# Mutating a minibinder against Ribonuclease VapC

The target was Ribonuclease VapC from Variovorax.

Target sequence: MIVLDTNVLSEPSKSVVNPVVMEWLERQQIDGLYTTSVNAMELLEGIGRLPEGARKRSLESANGKVLNELEGRILPFDVAAAEAYADLMNSTRRNGLSVRVADCMIAAVASIHGFVVATGDDAPFKAMGLKVINPWTA

Starting binder sequence: GELSEEDKEYIRDFVRIMSKFILILRGVSALFLSEEDKEYIVSQFEDEEAREEARKILEELEKARKEAAAQ

Here is the predicted structure of the unmutated complex.
């Protein structure tokens, strides 16, 4: 079971896609692919920042349908995740490391499910002790 | 009515993105969109001119994917 980080989730939407990442995504079993509500938040916020026009409208419409298709596989940041977040953030700080709040929230959700994180920015997730796949180098 | 250039850009972008996500959803079980998948994408447009544009784009994408697979 794999949690797709925002940069992986958004790759199919890019004007020019990396074929290595696309081939990796196509090889996965769909019932093993998840994301989190934090990733959905980042995706939607990023689209919302785009200038008005056909590109923004297409991204809103297509990604809205994609998130709807993922219903049931968008893992919430709930109380259990909040408890895991506190442990991960405190442990990471004790080790002298600094990570983004959003990355720690994603890691917390992934950790309570025992899922691997797929991301192009693997360093913070490795620092928090998560199992990580980087589709750009896989 | 006639589609504006902005409408065509929107349709092309939407069809391209949806095609890629549907192929990911099908995974290793499909190399190309099924006729049902194509109709699902086309049905997202109510205007027949937009539907025809979507069908044209789907044909272009399938041709490109077939050429890549033959490599």
């Amino acid at each position: 079971m794999i949690v797709l980080d925002t940069n992986v989730l958004s790759e199919p939407s890019k004007s020019v896609v990396n074929p290595v990442v696309m081939e990796w995504l196509e090889r996965q079993q769909i019932d093993g692919l998840y994301t989190t509500s934090v990733n959905a938040m980042e995706l939607l916020e990023g689209i919302g920042r785009l200038p008005e026009g056909a590109r923004k409208r297409s991204l809103e419409s297509a990604n809205g349908k994609v998130l709807n298709e993922l219903e049931g596989r968008i893992l919430p940041f709930d109380v259990a995740a909040a408890e895991a977040y506190a442990d991960l953030m405190n442990s990471t700080r004790r080790n002298g490391l600094s990570v983004r709040v959003a990355d720690c929230m994603i890691a917390a959700v992934a950790s309570i499910h025992g899922f691997v994180v797929a991301t192009g920015d693997d360093a913070p997730f490795k620092a928090m002790g998560l199992k990580v796949i980087n589709p750009w180098t896989a | 009515g006639e589609l504006s250039e902005e409408d065509k850009e929107y349709i092309r972008d939407f069809v391209r993105i949806m095609s890629k996500f549907i192929l990911i959803l099908r995974g290793v079980s499909a190399l190309f969109l099924s006729e049902e998948d194509k109709e699902y994408i086309v049905s997202q447009f109510e205007d027949e001119e937009a539907r025809e544009e979507a069908r044209k784009i789907l044909e272009e994408l399938e041709k490109a994917r077939k050429e890549a697979a033959a490599q």

All structures and binding effects described here were computed, and none was measured.

## R16K

R16K scored far below the starting design, which remained the template, the running best on which each variant was built. In the binder's first helix, R16 had hydrogen-bonded to the backbone of target K14 while lying near the like-charged target R55. Lysine kept the charge, yet the variant could not be placed reliably on the target. The contacts did not explain so large an effect.

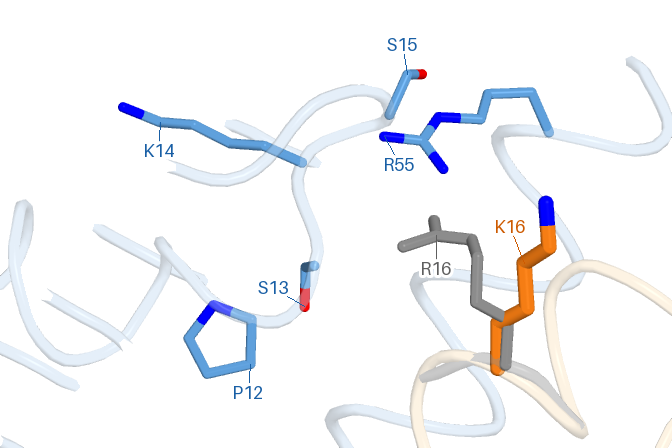
R16K overlaid on the earlier pose, with the old side chain gray, the new one orange and target P12, S13, K14, S15 and R55 blue. Only one of the repeated predictions is pictured each time, with dashes for its possible hydrogen bonds; the text counts only contacts that most of the models share.

## Y10G and R16K

With Y10G and R16K together, computed binding went down sharply. Binder Y10 had lain against target A54, R57, S58 and S61, hydrogen-bonding to S61. Glycine removed that side chain and tends to destabilize helices. No dependable pose emerged, but R16K alone had done the same, so the cost of Y10G was unknown.

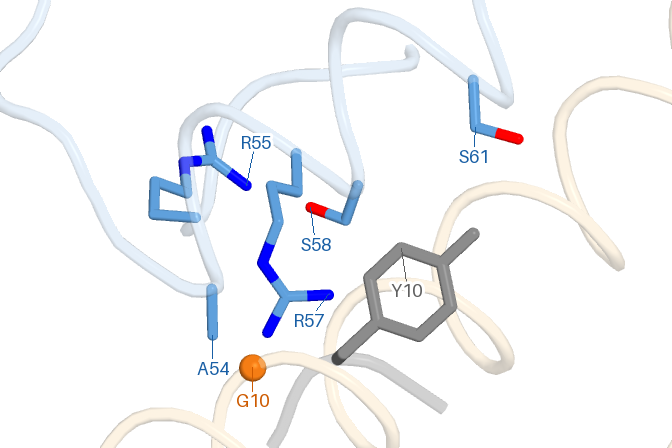
Y10G overlaid on the earlier pose, beside target A54, R55, R57, S58 and S61.

## F14L

The F14L variant was predicted to bind much more weakly, and its placement was uncertain. Binder F14 had rested on S61, A62 and K65 of a target helix. Leucine is also hydrophobic, so the result suggested that this shallow surface needed the breadth of an aromatic ring.

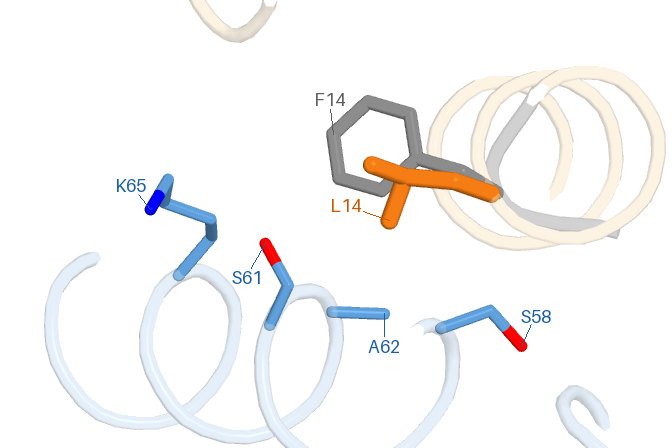
F14L with target S58, S61, A62 and K65.

## K20V, L25N and R65K

Combining K20V, L25N and R65K gave a variant that scored far below the template. Binder K20 had stretched across target P12, V17 and M22, binder L25 had touched target I30, and R65 in the binder's third helix had formed a salt bridge with target E26. The mutations shortened the first side chain, made the second polar and altered the third's charged tip. Without a trustworthy pose, their effects could not be separated.

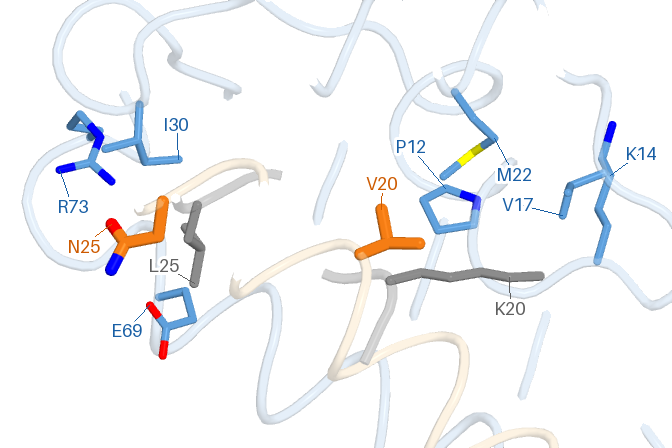
K20V and L25N with target P12, K14, V17, M22, I30, E69 and R73.

## F21W

F21W raised computed binding greatly, and this variant became the template. Binder F21, in the first helix, had packed against target P12 and V66. Tryptophan kept both contacts and also reached target L9, while binder I24 gained contact with target E26. The larger ring system probably filled this hydrophobic site more completely.

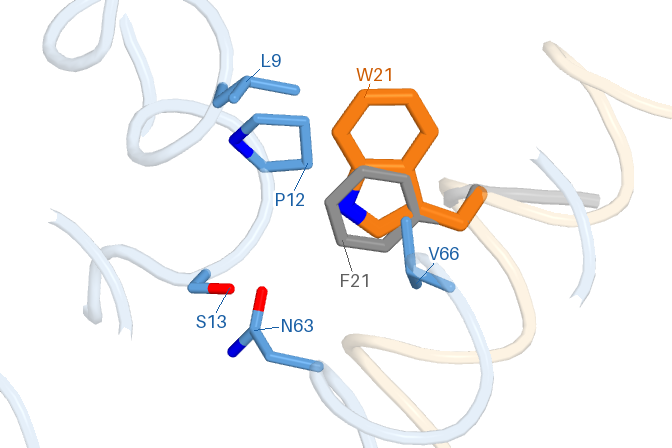
F21W with target L9, P12, S13, N63 and V66.

## K20N and L25M

The variant carrying K20N and L25M scored above the template and replaced it. Binder N20 gave up lysine's packing on target P12 and V17, kept target M22, and hydrogen-bonded to the P12 backbone. Binder M25 touched target I30 and E69, as leucine had in the template.

Nearby, binder I24 exchanged target E26 for P12 and M22, and binder V28 regained a backbone hydrogen bond with E26. The end of the helix may have settled more snugly, though neither mutation could be credited alone.

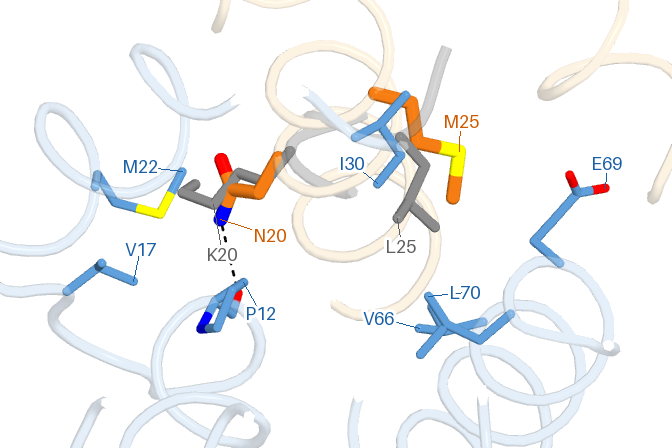
K20N and L25M with target P12, V17, M22, I30, V66, E69 and L70.

## D13L, M18R and L23E

Computed binding fell steeply with D13L, M18R and L23E, and no reliable complex was modelled. Binder D13 had made a salt bridge to target R55 and a hydrogen bond to target S58, neither possible for a leucine side chain. M18R put a positive charge where methionine had packed on target A62 and the positive K65. Binder L23 had only grazed target E26, but glutamate might have repelled it. Any of these could have contributed.

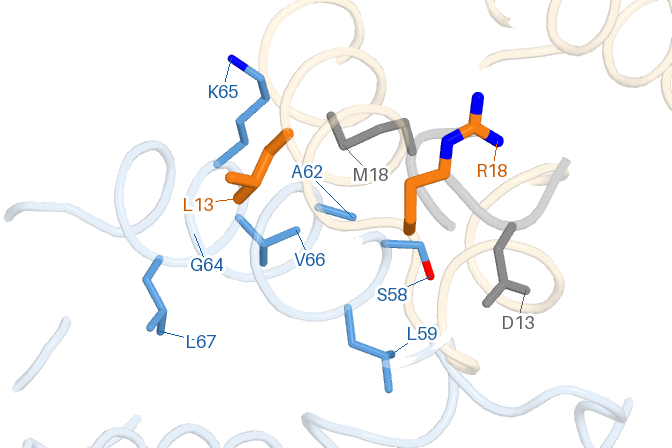
D13L and M18R overlaid on the earlier pose, beside target S58, L59, A62, G64, K65, V66 and L67.

## Y10W

Y10W was predicted to bind more weakly than the template. Tryptophan still covered target A54, R57 and S58 but lost tyrosine's packing and hydrogen bond with target S61. Binder E6 also lost its bonds to the target's A54 backbone and R57. This more polar patch apparently suited a smaller ring bearing a hydroxyl.

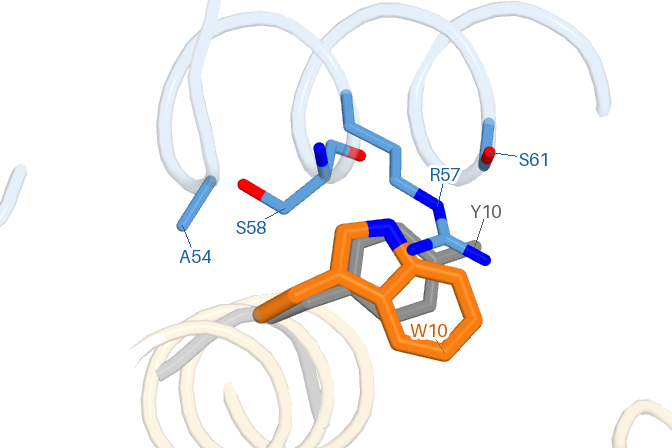
Y10W with target A54, R57, S58 and S61.

## S29G

S29G left computed binding essentially unchanged and was not kept. Binder S29, in the loop after the first helix, had no persistent target contact, and glycine merely brushed target E26. The serine side chain seemed to contribute little.

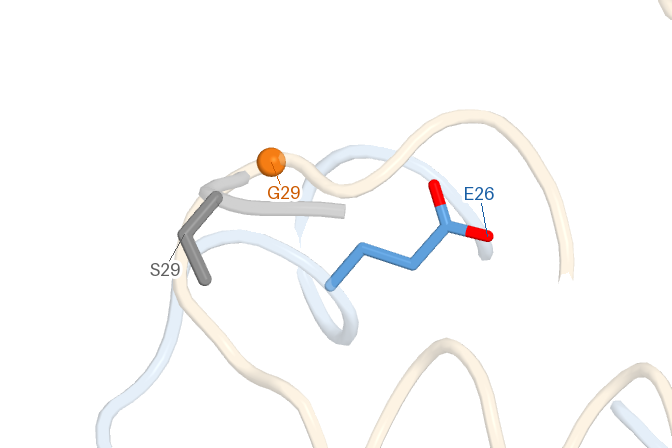
S29G near target E26, with the old binder overlaid on the new pose.

## V28S

The V28S variant scored level with the template, which was retained. Both valine and serine in this binder loop made a backbone-to-backbone hydrogen bond with target E26, an interaction that needs no particular side chain. Binder Y10 lost its packing on target S61 without evident cost.

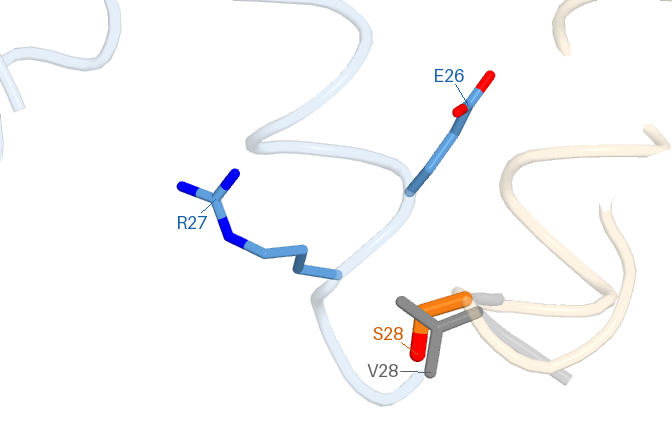
V28S with target E26 and R27.

## W21I and M25L

Together, W21I and M25L sent computed binding far down. Binder I21 touched target A62 and V66 but no longer reached L9 or P12, whereas binder L25 kept methionine's contacts with target I30 and E69. Binder E6 also lost its hold on target A54, and binder Y10 its packing on target S61. Since leucine had occupied position 25 in an earlier template, losing the tryptophan was the likelier cause.

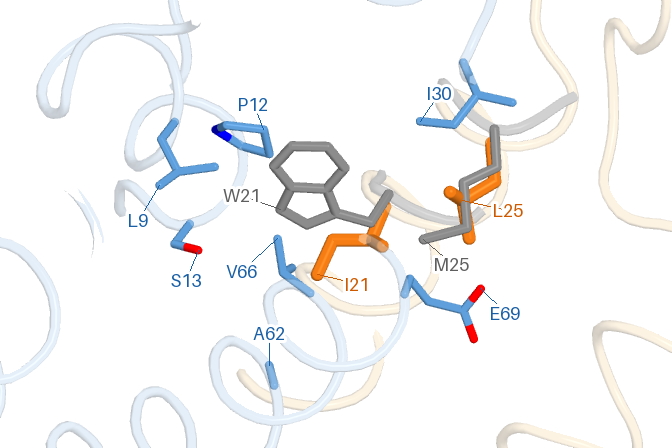
W21I and M25L with target L9, P12, S13, I30, A62, V66 and E69.

## M18Q, W21K and M25F

A variant with M18Q, W21K and M25F scored far below the template and had no well-defined pose. Glutamine made the binder more polar opposite target A62 and K65, lysine put a charge where tryptophan had met target L9, P12 and V66, and phenylalanine added rigid bulk opposite target I30 and E69. Burying a charge seemed especially costly, but this variant did not isolate it.

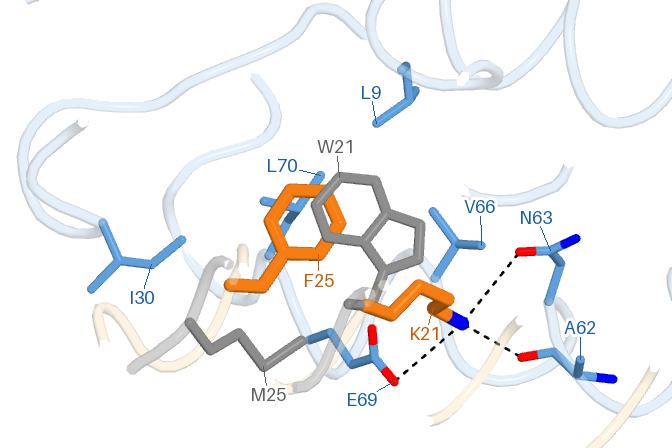
W21K and M25F with target L9, I30, A62, N63, V66, E69 and L70.

## R16Y, N20R and V28G

With R16Y, N20R and V28G, the binder was predicted to bind more tightly, and this became the template. Binder R20 hydrogen-bonded to the backbones of both target P12 and K14, and added packing on P12 and V17 to the contact with M22. Arginine suits such a site because its long stem covers nonpolar groups while its tip donates hydrogen bonds.

Binder Y16 made no lasting contact, giving up arginine's interactions with target K14 and S15 but removing a positive charge near target R55. Binder G28 kept the backbone bond to target E26. The contacts pointed toward N20R, although it was not tested alone.

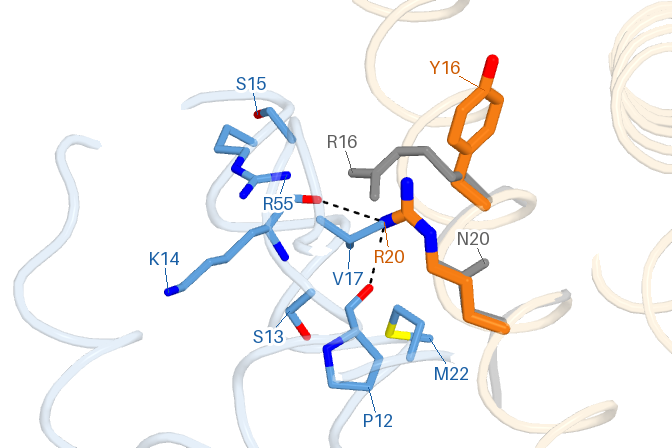
N20R and R16Y with target P12, S13, K14, S15, V17, M22 and R55.

## E6M and I24A

E6M with I24A lowered computed binding severely. Binder M6 touched target G53 in place of glutamate's hydrogen bond to the A54 backbone and salt bridge to R57. Binder A24 kept target L25 and met E26, but lost isoleucine's contact with P12. Added packing by binder Y10 on target S61 and binder L23 on target E26 did not compensate. Either mutation could have been responsible.

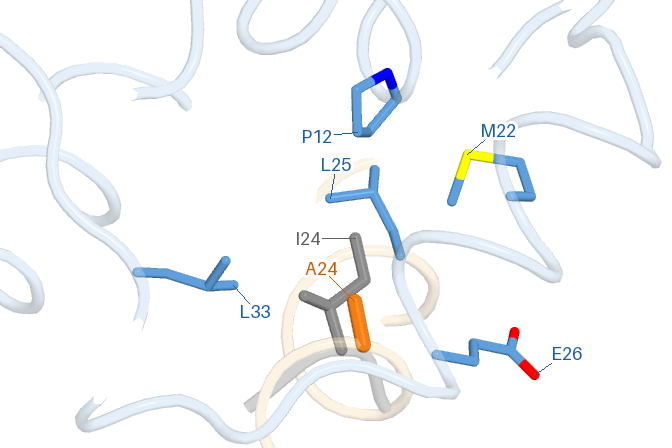
I24A with target P12, M22, L25, E26 and L33.

## Y16R

Restoring arginine through Y16R made no appreciable difference to the score, and the template kept tyrosine. Binder R16 hydrogen-bonded to the backbone of target S15, where tyrosine had made no stable contact. The tie suggested that R16Y had contributed little to the earlier gain, and it left the sensitivity to R16K unexplained.

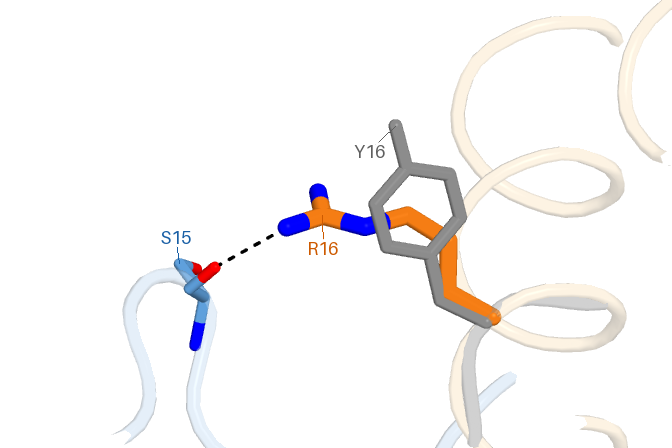
Y16R with target S15.

## E6A, R20Y and L23S

The combination of E6A, R20Y and L23S was predicted to bind far more weakly. Binder A6 lost glutamate's polar bonds and scarcely reached target A54. Binder Y20 still packed on target P12, V17 and M22 but lacked arginine's hydrogen bonds to the target backbone. Binder S23 gained a hydrogen bond to target E26, while binder G28 and R65 both lost their links to that residue. The disrupted polar contacts plausibly outweighed the new bond.

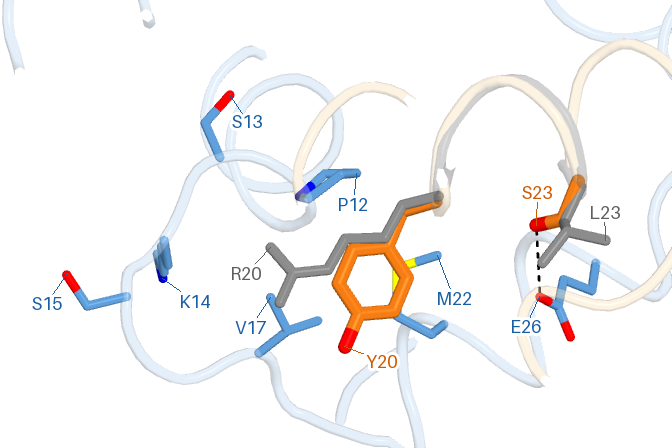
R20Y and L23S with target P12, S13, K14, S15, V17, M22 and E26.

## E6D, R26K and R51K

Computed binding held about steady with E6D, R26K and R51K, so none was adopted. Binder positions 26 and 51, in the first and third helices, had no sustained target contact before or after. The shorter binder D6 only skimmed target A54, losing the hydrogen bond there and the salt bridge to target R57. Those bonds therefore seemed dispensable, at least with the negative charge kept, shifting suspicion toward the mutations that had accompanied E6M and E6A.

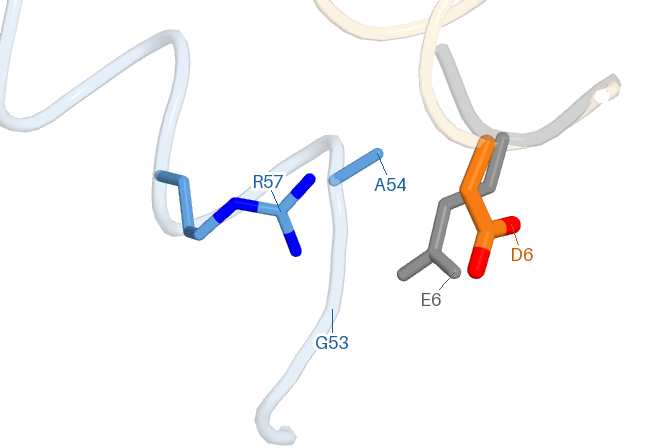
E6D with target G53, A54 and R57.

## W21K

On its own, W21K scored far below the template, and no convincing pose was found. Binder W21 had lain among target L9, P12 and V66, which offer no partner for a charge. Lysine probably both underfilled the site and paid a penalty for leaving water.

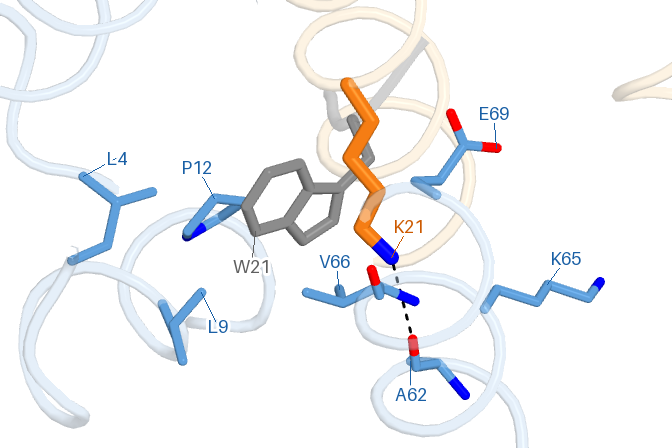
W21K with target L4, L9, P12, A62, K65, V66 and E69.

## R20W, W21V and M25Y

Computed binding dropped heavily with R20W, W21V and M25Y, leaving the pose unresolved. Tryptophan lacked the branched donor tip that binder R20 had presented to the target's P12 and K14 backbones. Valine was much smaller than the ring that had reached target L9, and tyrosine brought a stiff ring opposite target I30 and E69. The result fitted a need for a large aromatic at binder position 21, but all three mutations may have mattered.

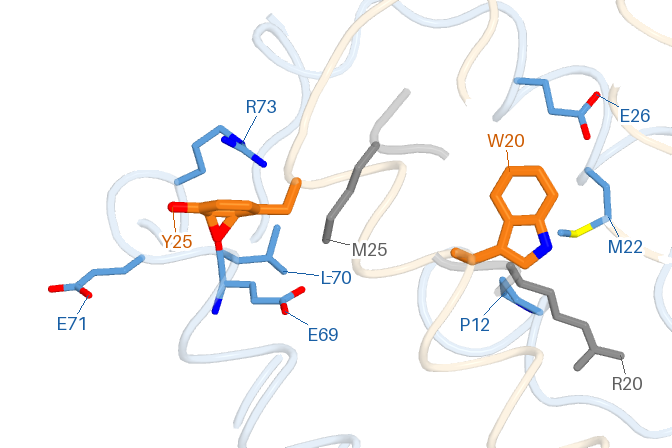
R20W and M25Y with target P12, M22, E26, E69, L70, E71 and R73.

## What the predictions favored

The best design was the variant made with R16Y, N20R and V28G. It differed from the start by R16Y, K20R, F21W, L25M and V28G, had a confidently modelled interface and was predicted to bind far more tightly.

Final binder sequence: GELSEEDKEYIRDFVYIMSRWILIMRGGSALFLSEEDKEYIVSQFEDEEAREEARKILEELEKARKEAAAQ

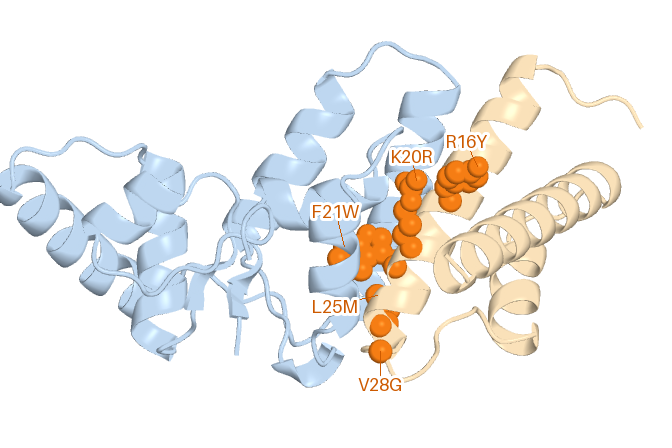
The final complex, with the target pale blue, the binder pale orange and side chains that differ from the start as orange spheres.

The binder's first helix carried most of the interface. The predictions most clearly favored a large aromatic at binder position 21, where tryptophan met target L9, P12 and V66. They also preferred phenylalanine to leucine at binder position 14, over target S61, A62 and K65, and tyrosine to tryptophan at position 10, where it hydrogen-bonded to target S61.

With less certainty, because the mutations came in groups, they favored arginine at binder position 20 to pack and hydrogen-bond along the target's P12 to V17 stretch, aspartate at 13 opposite target R55 and S58, and nonpolar, nonaromatic side chains at 18, 24 and 25. The best design also held target E26 through the binder's G28 backbone and R65 salt bridge. Binder positions 6, 26, 28, 29 and 51 tolerated conservative or small replacements, and position 16 accepted tyrosine or arginine, although lysine scored poorly in the starting design.

The predictions argued against a smaller or charged residue at binder position 21, removing the ring at 14, enlarging the ring at 10, and combinations that stripped away the polar contacts made by positions 13 and 20.